Biochemist: The target is the HTH LytTR-type domain-containing protein from Intestinibaculum porci.

Target sequence: MMKIIDMNQMKEIKLEKHEIIYTESYLNTLHIYTAKAHYTIKGHLPAFCEQASLVRVHESYAINLRYLYDFDNHDVFLLNYDVRLPIGITYRTTFQDAYKHYFEE

Starting nanobody, numbered sequentially along the chain: QVQLQESGGGLVQAGGSLRLSCKASGITLSRYVTTWYRQAPGKERELVALITPGGPTDTVDSVKGRFTISRDNVQNTVYLEMNNLKPEDTAVYYCNAQKIGSGLQYWGQGTQVTVSS

Predicted starting complex, target first:
């Protein structure tokens, strides 16, 4: 259970980690996408990833491996929203290690 | 030797229920995306439902609310629970397992579902 302050509703929202599909960073703002809703908070992606158990795949994106259904050399593909997100070159090893730990080990 | 074996098909009246099973040997389904497809005579094969290794699922709109996909990791089996069946659900149902990040996939032989009016 996480508590966030959604900038759009200006109130505290209770959010389960497993509900988060992916997060996009833009300036000092994080866009949190779940199956139910889109939330916007102030924050920085690295700290939020640790808190929410997300995996960085790009300078601007972190994903929940729970929703991963495929990837190739360039993109990850997530359930819900039909989302394709780029894998940043500097994040390739981080993603591959997290993927192996989550699915193969 | 990898095998996917579907079972649970049959003849059922409209409004009835069936549970299909896809039992795997030679691979561990919790490490694959498992998908149910169906193919009616004269039509192209279509996706019905899938389940990821992580657990989340998706279903096609035409069966949403009526069909549920699930996985039993101990039995290494994926299920398709079909409720409120309609004649248009009549098809051969196939189980597919695909490894994420690879073109590697396996198919079952299919199980017939026939829904009568």
């Amino acid at each position: 259970m996480m508590k966030i302050i959604d900038m759009n509703q200006m109130k505290e929202i209770k959010l389960e980690k497993h509900e988060i599909i992916y997060t996009e960073s833009y300036l000092n703002t994080l866009h949190i996408y779940t199956a139910k809703a889109h939330y916007t908070i102030k924050g920085h992606l690295p700290a939020f990833c640790e808190q929410a158990s997300l995996v960085r795949v790009h300078e601007s994106y972190a994903i929940n491996l729970r929703y991963l259904y495929d990837f190739d050399n360039h993109d990850v593909f997530l359930l819900n929203y039909d989302v394709r997100l780029p894998i940043g070159i500097t994040y390739r090893t981080t993603f591959q290690d997290a993927y192996k730990h989550y699915f193969e080990e | 030797q990898v095998q996917l074996q579907e079972s649970g098909g049959g003849l059922v009246q409209a409004g009835g229920s069936l549970r299909l099973s896809c039992k795997a040997s030679g691979i561990t389904l919790s490490r694959y995306v498992t998908t149910w497809y169906r193919q009616a005579p004269g039509k192209e094969r279509e996706l019905v439902a899938l389940i990821t290794p992580g657990g989340p699922t998706d279903t096609v709109d035409s069966v949403k609310g009526r069909f549920t996909i699930s996985r039993d990791n101990v039995q290494n089996t994926v299920y398709l629970e079909m409720n409120n069946l309609k004649p248009e659900d009549t098809a051969v149902y196939y189980c597919n397992a695909q490894k994420i990040g690879s073109g590697l996939q396996y198919w079952g032989q299919g199980t017939q579902v026939t829904v009568s009016s």

Structural biologist: Every structure and outcome here is a model's prediction, and none comes from an experiment.

Biochemist: What does Q98K do in the nanobody's CDR3?

Structural biologist: Q98 only grazes the target's D70. The mutant is predicted to bind better and becomes the parent, the design that later mutants are built on and compared with. K98 forms a salt bridge with D70, so the gain probably comes from pairing opposite charges.

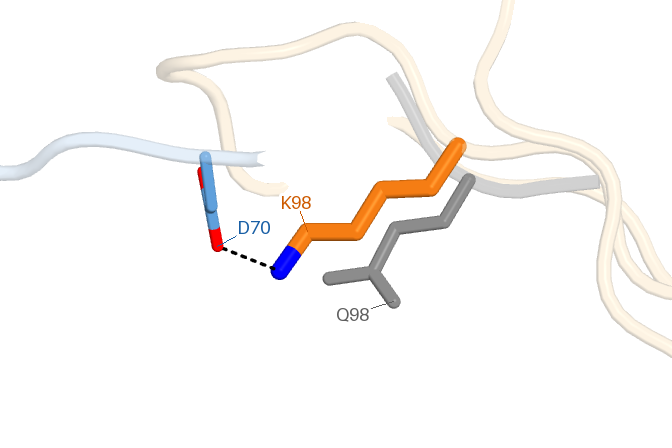
Q98K beside the target's D70, with the old side chain gray, the new one orange and target residues blue. Here and below, any dashes link polar atoms that lie close in one sampled model; the description keeps to bonds found in a majority of the models.

Biochemist: And I100M, in the same loop?

Structural biologist: I100 rests against the target's L68, Y69, D70, F71, Y99 and F103, and its backbone hydrogen-bonds to the target's Y99. The calculation favors the mutation, so it carries forward. M100 meets the same residues, although that hydrogen bond goes, as does one from the binder's T52 to the target's R66 backbone. A flexible, unbranched side chain may fit this largely aromatic patch more comfortably.

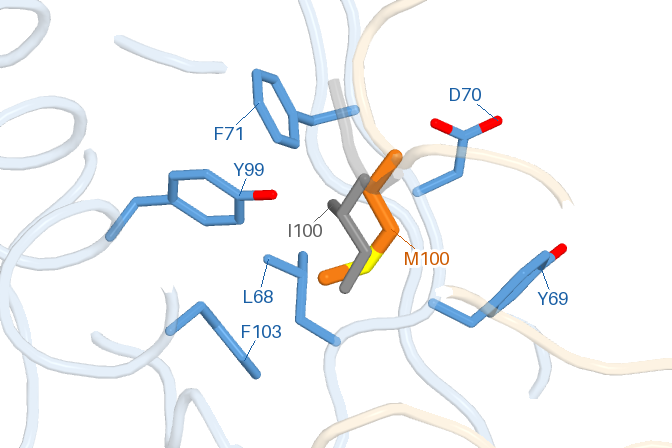
I100M among the target's L68, Y69, D70, F71, Y99 and F103.

Biochemist: What about D58F, in CDR2?

Structural biologist: D58 hardly reaches the target's L79. The change is predicted to be harmless but no improvement, and the parent stays. F58 does lie against L79, but that added hydrophobic contact apparently counts for little.

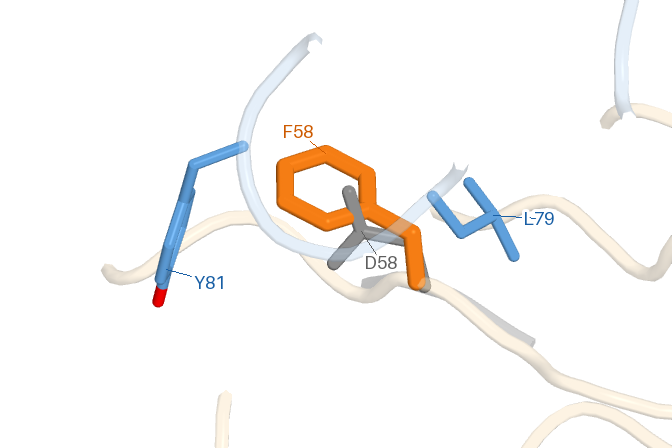
D58F near the target's L79 and Y81.

Biochemist: How does G55I fare?

Structural biologist: G55, also in CDR2, just brushes the target's R66. This mutant is predicted to bind much worse. I55 leans on R66, and the binder's L50 picks up the target's Y69 and N80. However, the binder's G54 loses its backbone hydrogen bond to R66, and P56 leaves the target's Y67. The loop may need a shape that glycine allows and isoleucine resists.

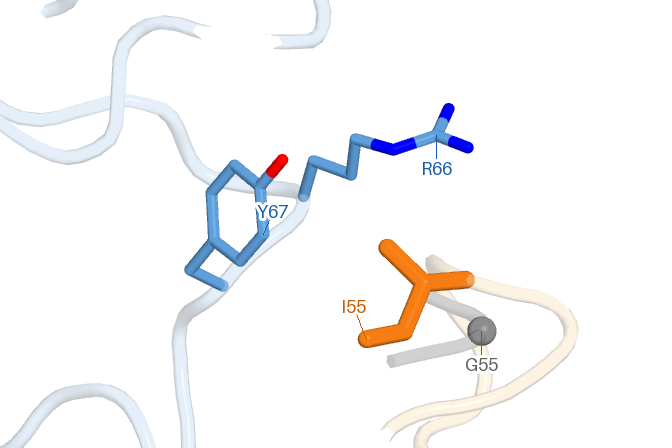
G55I with the target's R66 and Y67.

Biochemist: What happens with R31S, in CDR1?

Structural biologist: In the parent, R31 only skims the target's F103 and E104. The calculation is indifferent to the swap, so it isn't kept. S31 has no lasting contact, and the binder's G54 again loses its bond to R66. The arginine seems to contribute little.

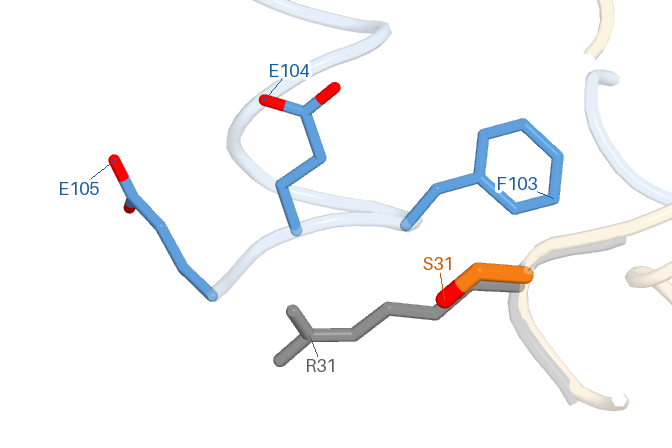
R31S near the target's F103, E104 and E105.

Biochemist: And G54T, back in CDR2?

Structural biologist: G54 offers that backbone hydrogen bond to the target's R66. Predicted binding is about the same, and the parent is unchanged. T54 hydrogen-bonds to the R66 backbone and sits against the target's R66, Y102 and F103. There appears to be room for a side chain, with little reward for filling it.

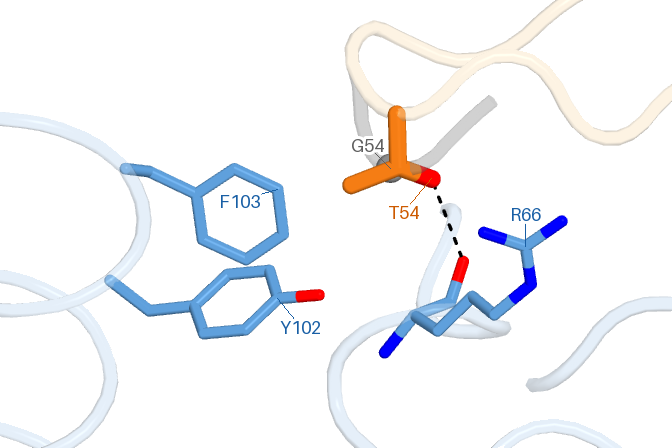
G54T with the target's R66, Y102 and F103.

Biochemist: What if G54F, K98Y and M100L come together?

Structural biologist: G54 bonds to the target's R66, K98 pairs with its D70, and M100 fills its aromatic patch. The combination is strongly disfavored by the calculation. No reliable binding pose emerges, so there are no new contacts to read. Losing the charge pair could matter, but no single mutation can be blamed.

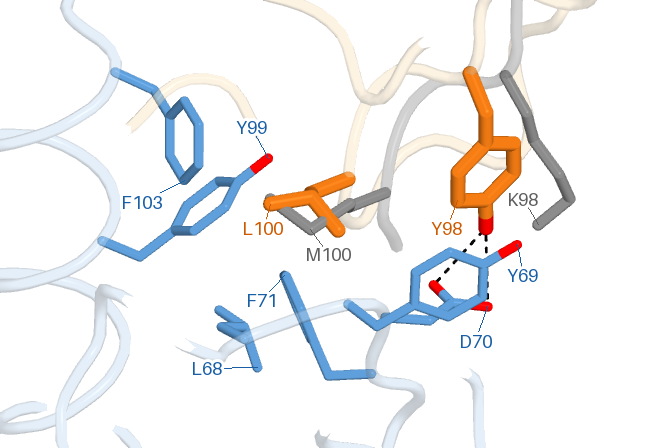
M100L and K98Y with the target's L68, Y69, D70, F71, Y99 and F103.

Biochemist: How about P56I, K98H and G101M?

Structural biologist: P56 in CDR2 lies against the target's R66 and Y67. In CDR3, K98 makes the salt bridge with the target's D70, and the G101 backbone hydrogen-bonds to that same aspartate. Together the mutations are predicted to be very harmful. The binder's placement becomes uncertain, perhaps because both partners of D70 change along with a rigid proline.

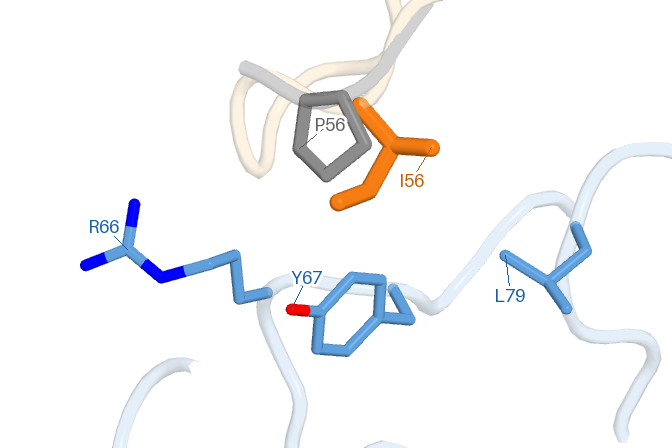
P56I with the target's R66, Y67 and L79.

Biochemist: And R31H with K98S and K99S?

Structural biologist: The binder's R31 and K99 are only in glancing contact with the target near E104, while K98 holds the target's D70. The mutant is predicted to bind far worse, again without a dependable pose. Like the previous two, it gives up K98. That makes the salt bridge a suspect, though other positions change each time.

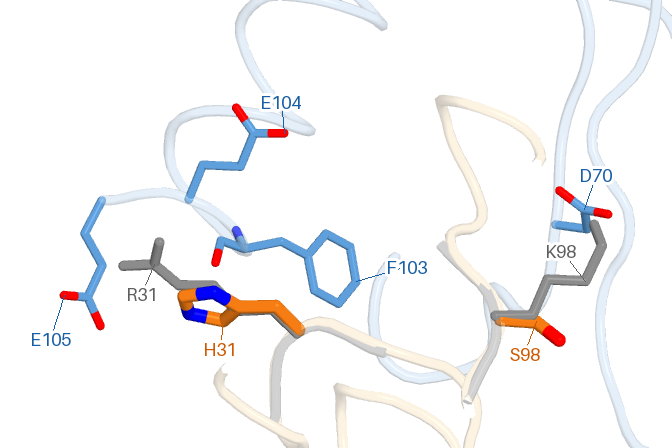
R31H and K98S, laid onto the parent's pose, with the target's D70, F103, E104 and E105.

Biochemist: What does M100G do alone?

Structural biologist: M100 spans the target's L68, Y69, D70, F71, Y99 and F103. The calculation disfavors glycine here. G100 makes only a backbone hydrogen bond to the target's Y99. Elsewhere, the binder's R31 reaches the target's E105, L50 reaches Y69, and T52 regains its bond to R66. These gains apparently cannot make up for emptying the patch.

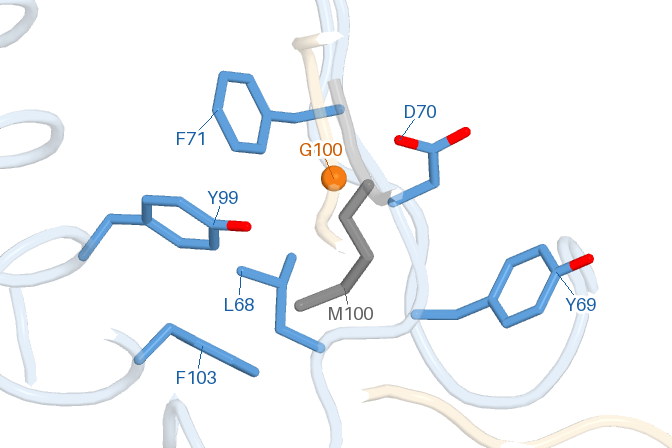
M100G among the target's L68, Y69, D70, F71, Y99 and F103.

Biochemist: And next door, G101I?

Structural biologist: G101 hydrogen-bonds through its backbone to the target's D70. Isoleucine is predicted to be very harmful, and the model cannot settle on a pose. Since this is the only mutation, the position itself looks sensitive. A bulky side chain may prevent the close approach or backbone shape that the bond requires.

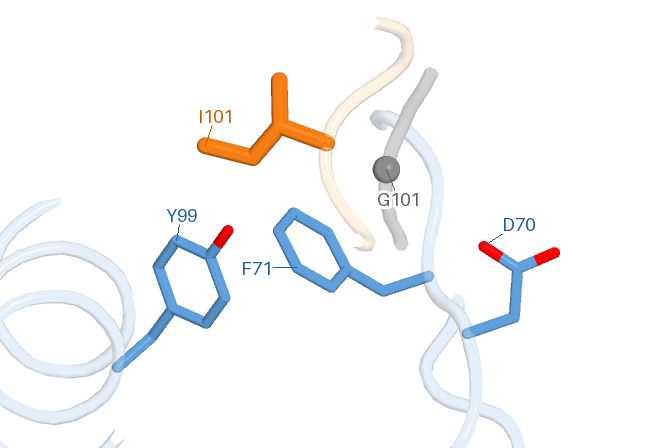
G101I with the target's D70, F71 and Y99.

Biochemist: What about T52L, in CDR2?

Structural biologist: T52 touches the target's Y69 and L79. Leucine is predicted to be helpful, and this mutant becomes the parent. L52 keeps both contacts and extends to the target's Y67 and L68. A longer, nonpolar side chain probably covers this surface of tyrosines and leucines better.

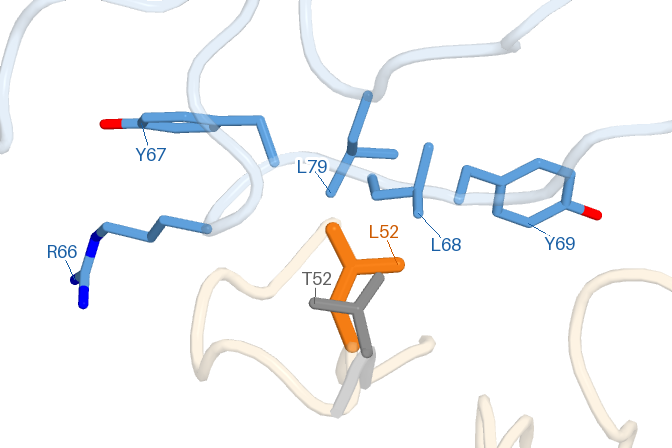
T52L with the target's R66, Y67, L68, Y69 and L79.

Biochemist: What comes of P53I, G54K and D58F, all in CDR2?

Structural biologist: P53 rests on the target's F103, G54 bonds to its R66, and D58 now lies against its L79. The trio is favored by the calculation, and all three carry forward. I53 stays on F103. K54 runs along the target's R66, Y102 and F103 and hydrogen-bonds to the Y102 backbone. F58 meets the target's N80, and the binder's L50 gains Y69. Broader coverage may explain the gain, but the credit cannot be divided, and D58F alone made no difference in an earlier parent.

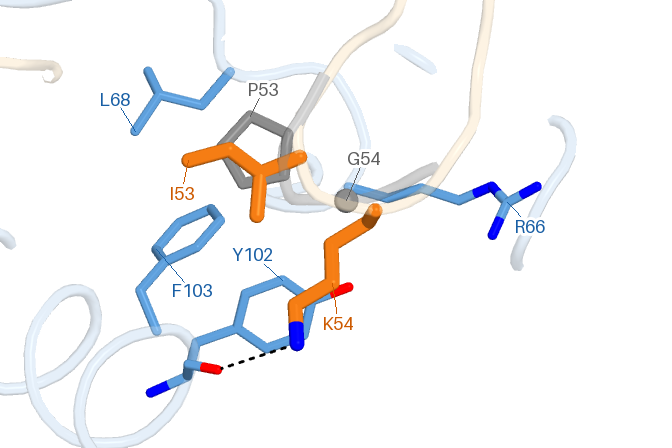
G54K and P53I with the target's R66, L68, Y102 and F103.

Biochemist: And F58L, K98Y and M100Y together?

Structural biologist: F58 sits on the target's N80, and M100 in its aromatic patch. K98, besides pairing with the target's D70, now lies along Y69 and hydrogen-bonds to its backbone. This mutant is predicted to bind much worse. L58 is left with faint contacts, Y98 trades the salt bridge for a hydrogen bond and packing with D70, and Y100 touches the same residues as methionine. The binder's K54 also loses its bond to the target's Y102. The missing charge is again plausible as a cause, but it isn't isolated.

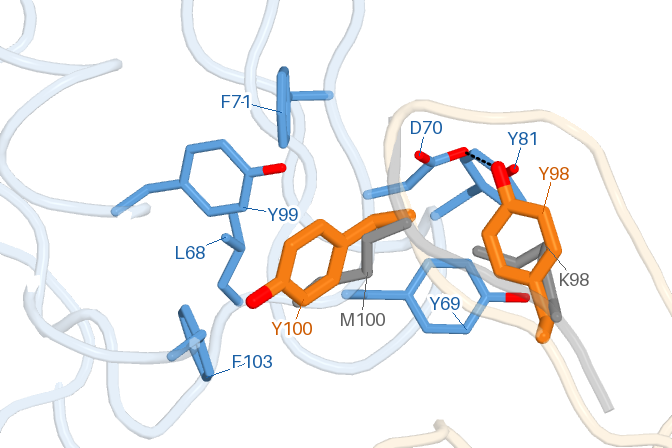
M100Y and K98Y with the target's L68, Y69, D70, F71, Y81, Y99 and F103.

Biochemist: How does L52F compare with the parent?

Structural biologist: In this parent, L52 contacts the target's Y67 and Y69. Phenylalanine is disfavored by the calculation. F52 adds the target's L68 and L79, and the binder's K98 packs against D70. On the target's N80, the binder's L47 takes over from F58. The ring may be large enough to shift its neighbors, so touching more need not mean fitting better.

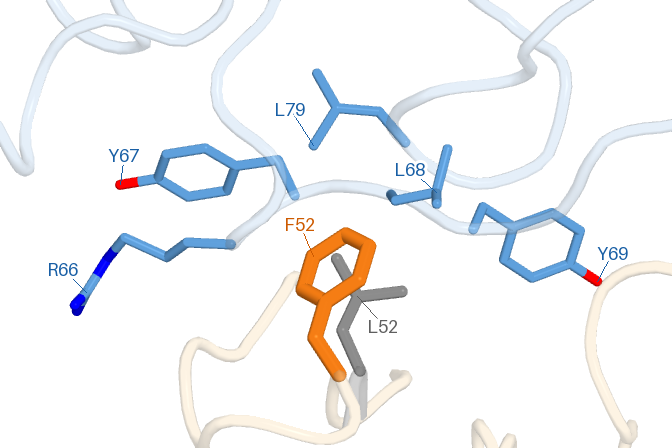
L52F with the target's R66, Y67, L68, Y69 and L79.

Biochemist: What about P56N?

Structural biologist: P56 nestles against the target's R66 and Y67. The calculation strongly disfavors this mutant. N56 still touches Y67 and hydrogen-bonds to R66, so the contacts hardly explain so large a drop. Proline may be holding CDR2 in shape.

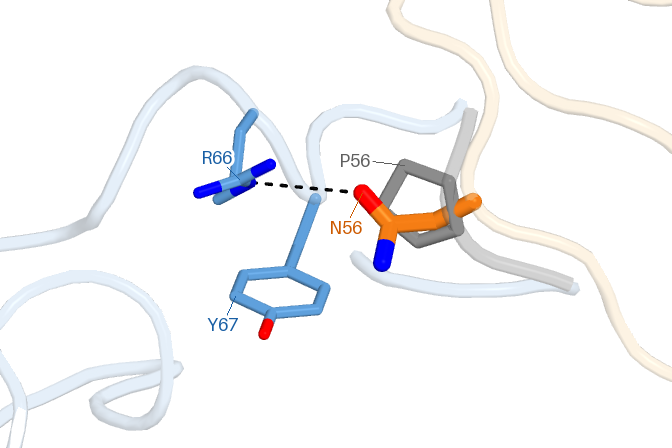
P56N with the target's R66 and Y67.

Biochemist: And K54A?

Structural biologist: K54 touches the target's R66, Y102 and F103 and bonds to the Y102 backbone. Alanine is predicted to be harmless, with no gain, so lysine stays. A54 keeps only the packing on R66 and Y102. This suggests that the long side chain and its hydrogen bond are dispensable, in keeping with the neutral G54T.

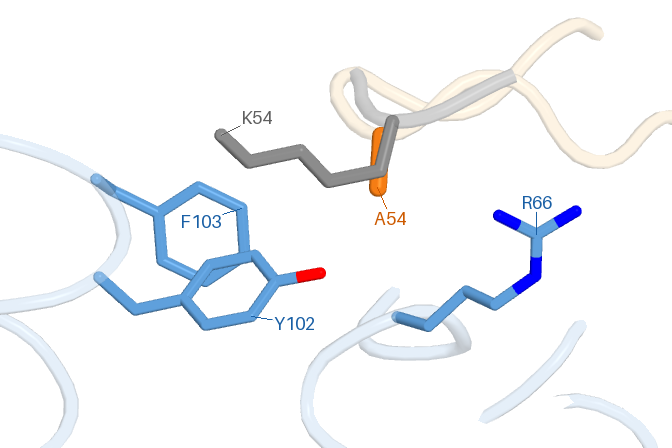
K54A with the target's R66, Y102 and F103.

Biochemist: What does L52I do?

Structural biologist: L52 lies against the target's Y67 and Y69. Its isomer is predicted to bind far worse. I52 touches the same tyrosines, but the binder's K98 no longer packs on Y69. The contacts explain little of the size of the loss. Isoleucine, like the original threonine, branches right beside the backbone, which may suit this site less well than leucine's more distant branch.

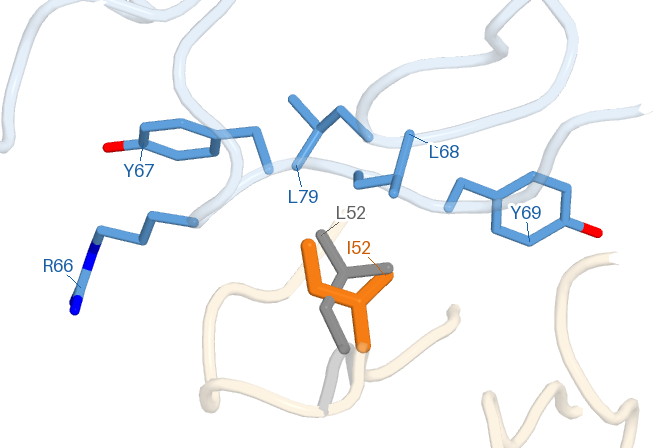
L52I with the target's R66, Y67, L68, Y69 and L79.

Biochemist: Which design comes out best overall?

Structural biologist: The one carrying T52L, P53I, G54K, D58F, Q98K and I100M. It is predicted to bind far better than the starting nanobody, and its interface is modelled with confidence.

Final sequence: QVQLQESGGGLVQAGGSLRLSCKASGITLSRYVTTWYRQAPGKERELVALILIKGPTFTVDSVKGRFTISRDNVQNTVYLEMNNLKPEDTAVYYCNAKKMGSGLQYWGQGTQVTVSS

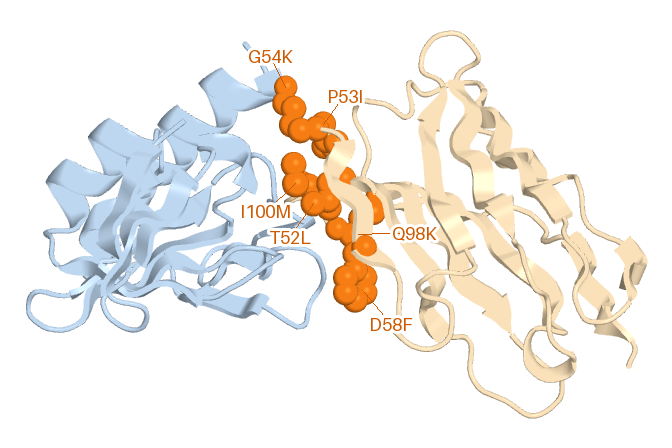
The whole final complex, with the target pale blue, the binder pale orange and the side chains that differ from the start as orange spheres.

Biochemist: So what does this target want from a binder?

Structural biologist: In CDR3, the predictions favor lysine at 98 to pair with the target's D70, and glycine at 101 to offer D70 its backbone. At 100 they favor methionine, a flexible hydrophobic side chain, for the patch formed by the target's L68, Y69, F71, Y99 and F103.

In CDR2, they favor leucine at 52 against the target's Y67 and Y69, with glycine at 55 and proline at 56 beside its R66. The binder's V33 and L50 also rest on Y69. I53 on the target's F103 and F58 on its N80 belong to the best design, but their individual worth is unresolved. Binder positions 31 and 54 look tolerant of small side chains.

The calculations argue against isoleucine at 52, 55 or 101, phenylalanine at 52, asparagine at 56 and glycine at 100. Replacing K98 also looks risky, although it is only ever lost alongside other mutations. Throughout, the predictions seem to reward side-chain fit and preserved loop shape more than extra contacts.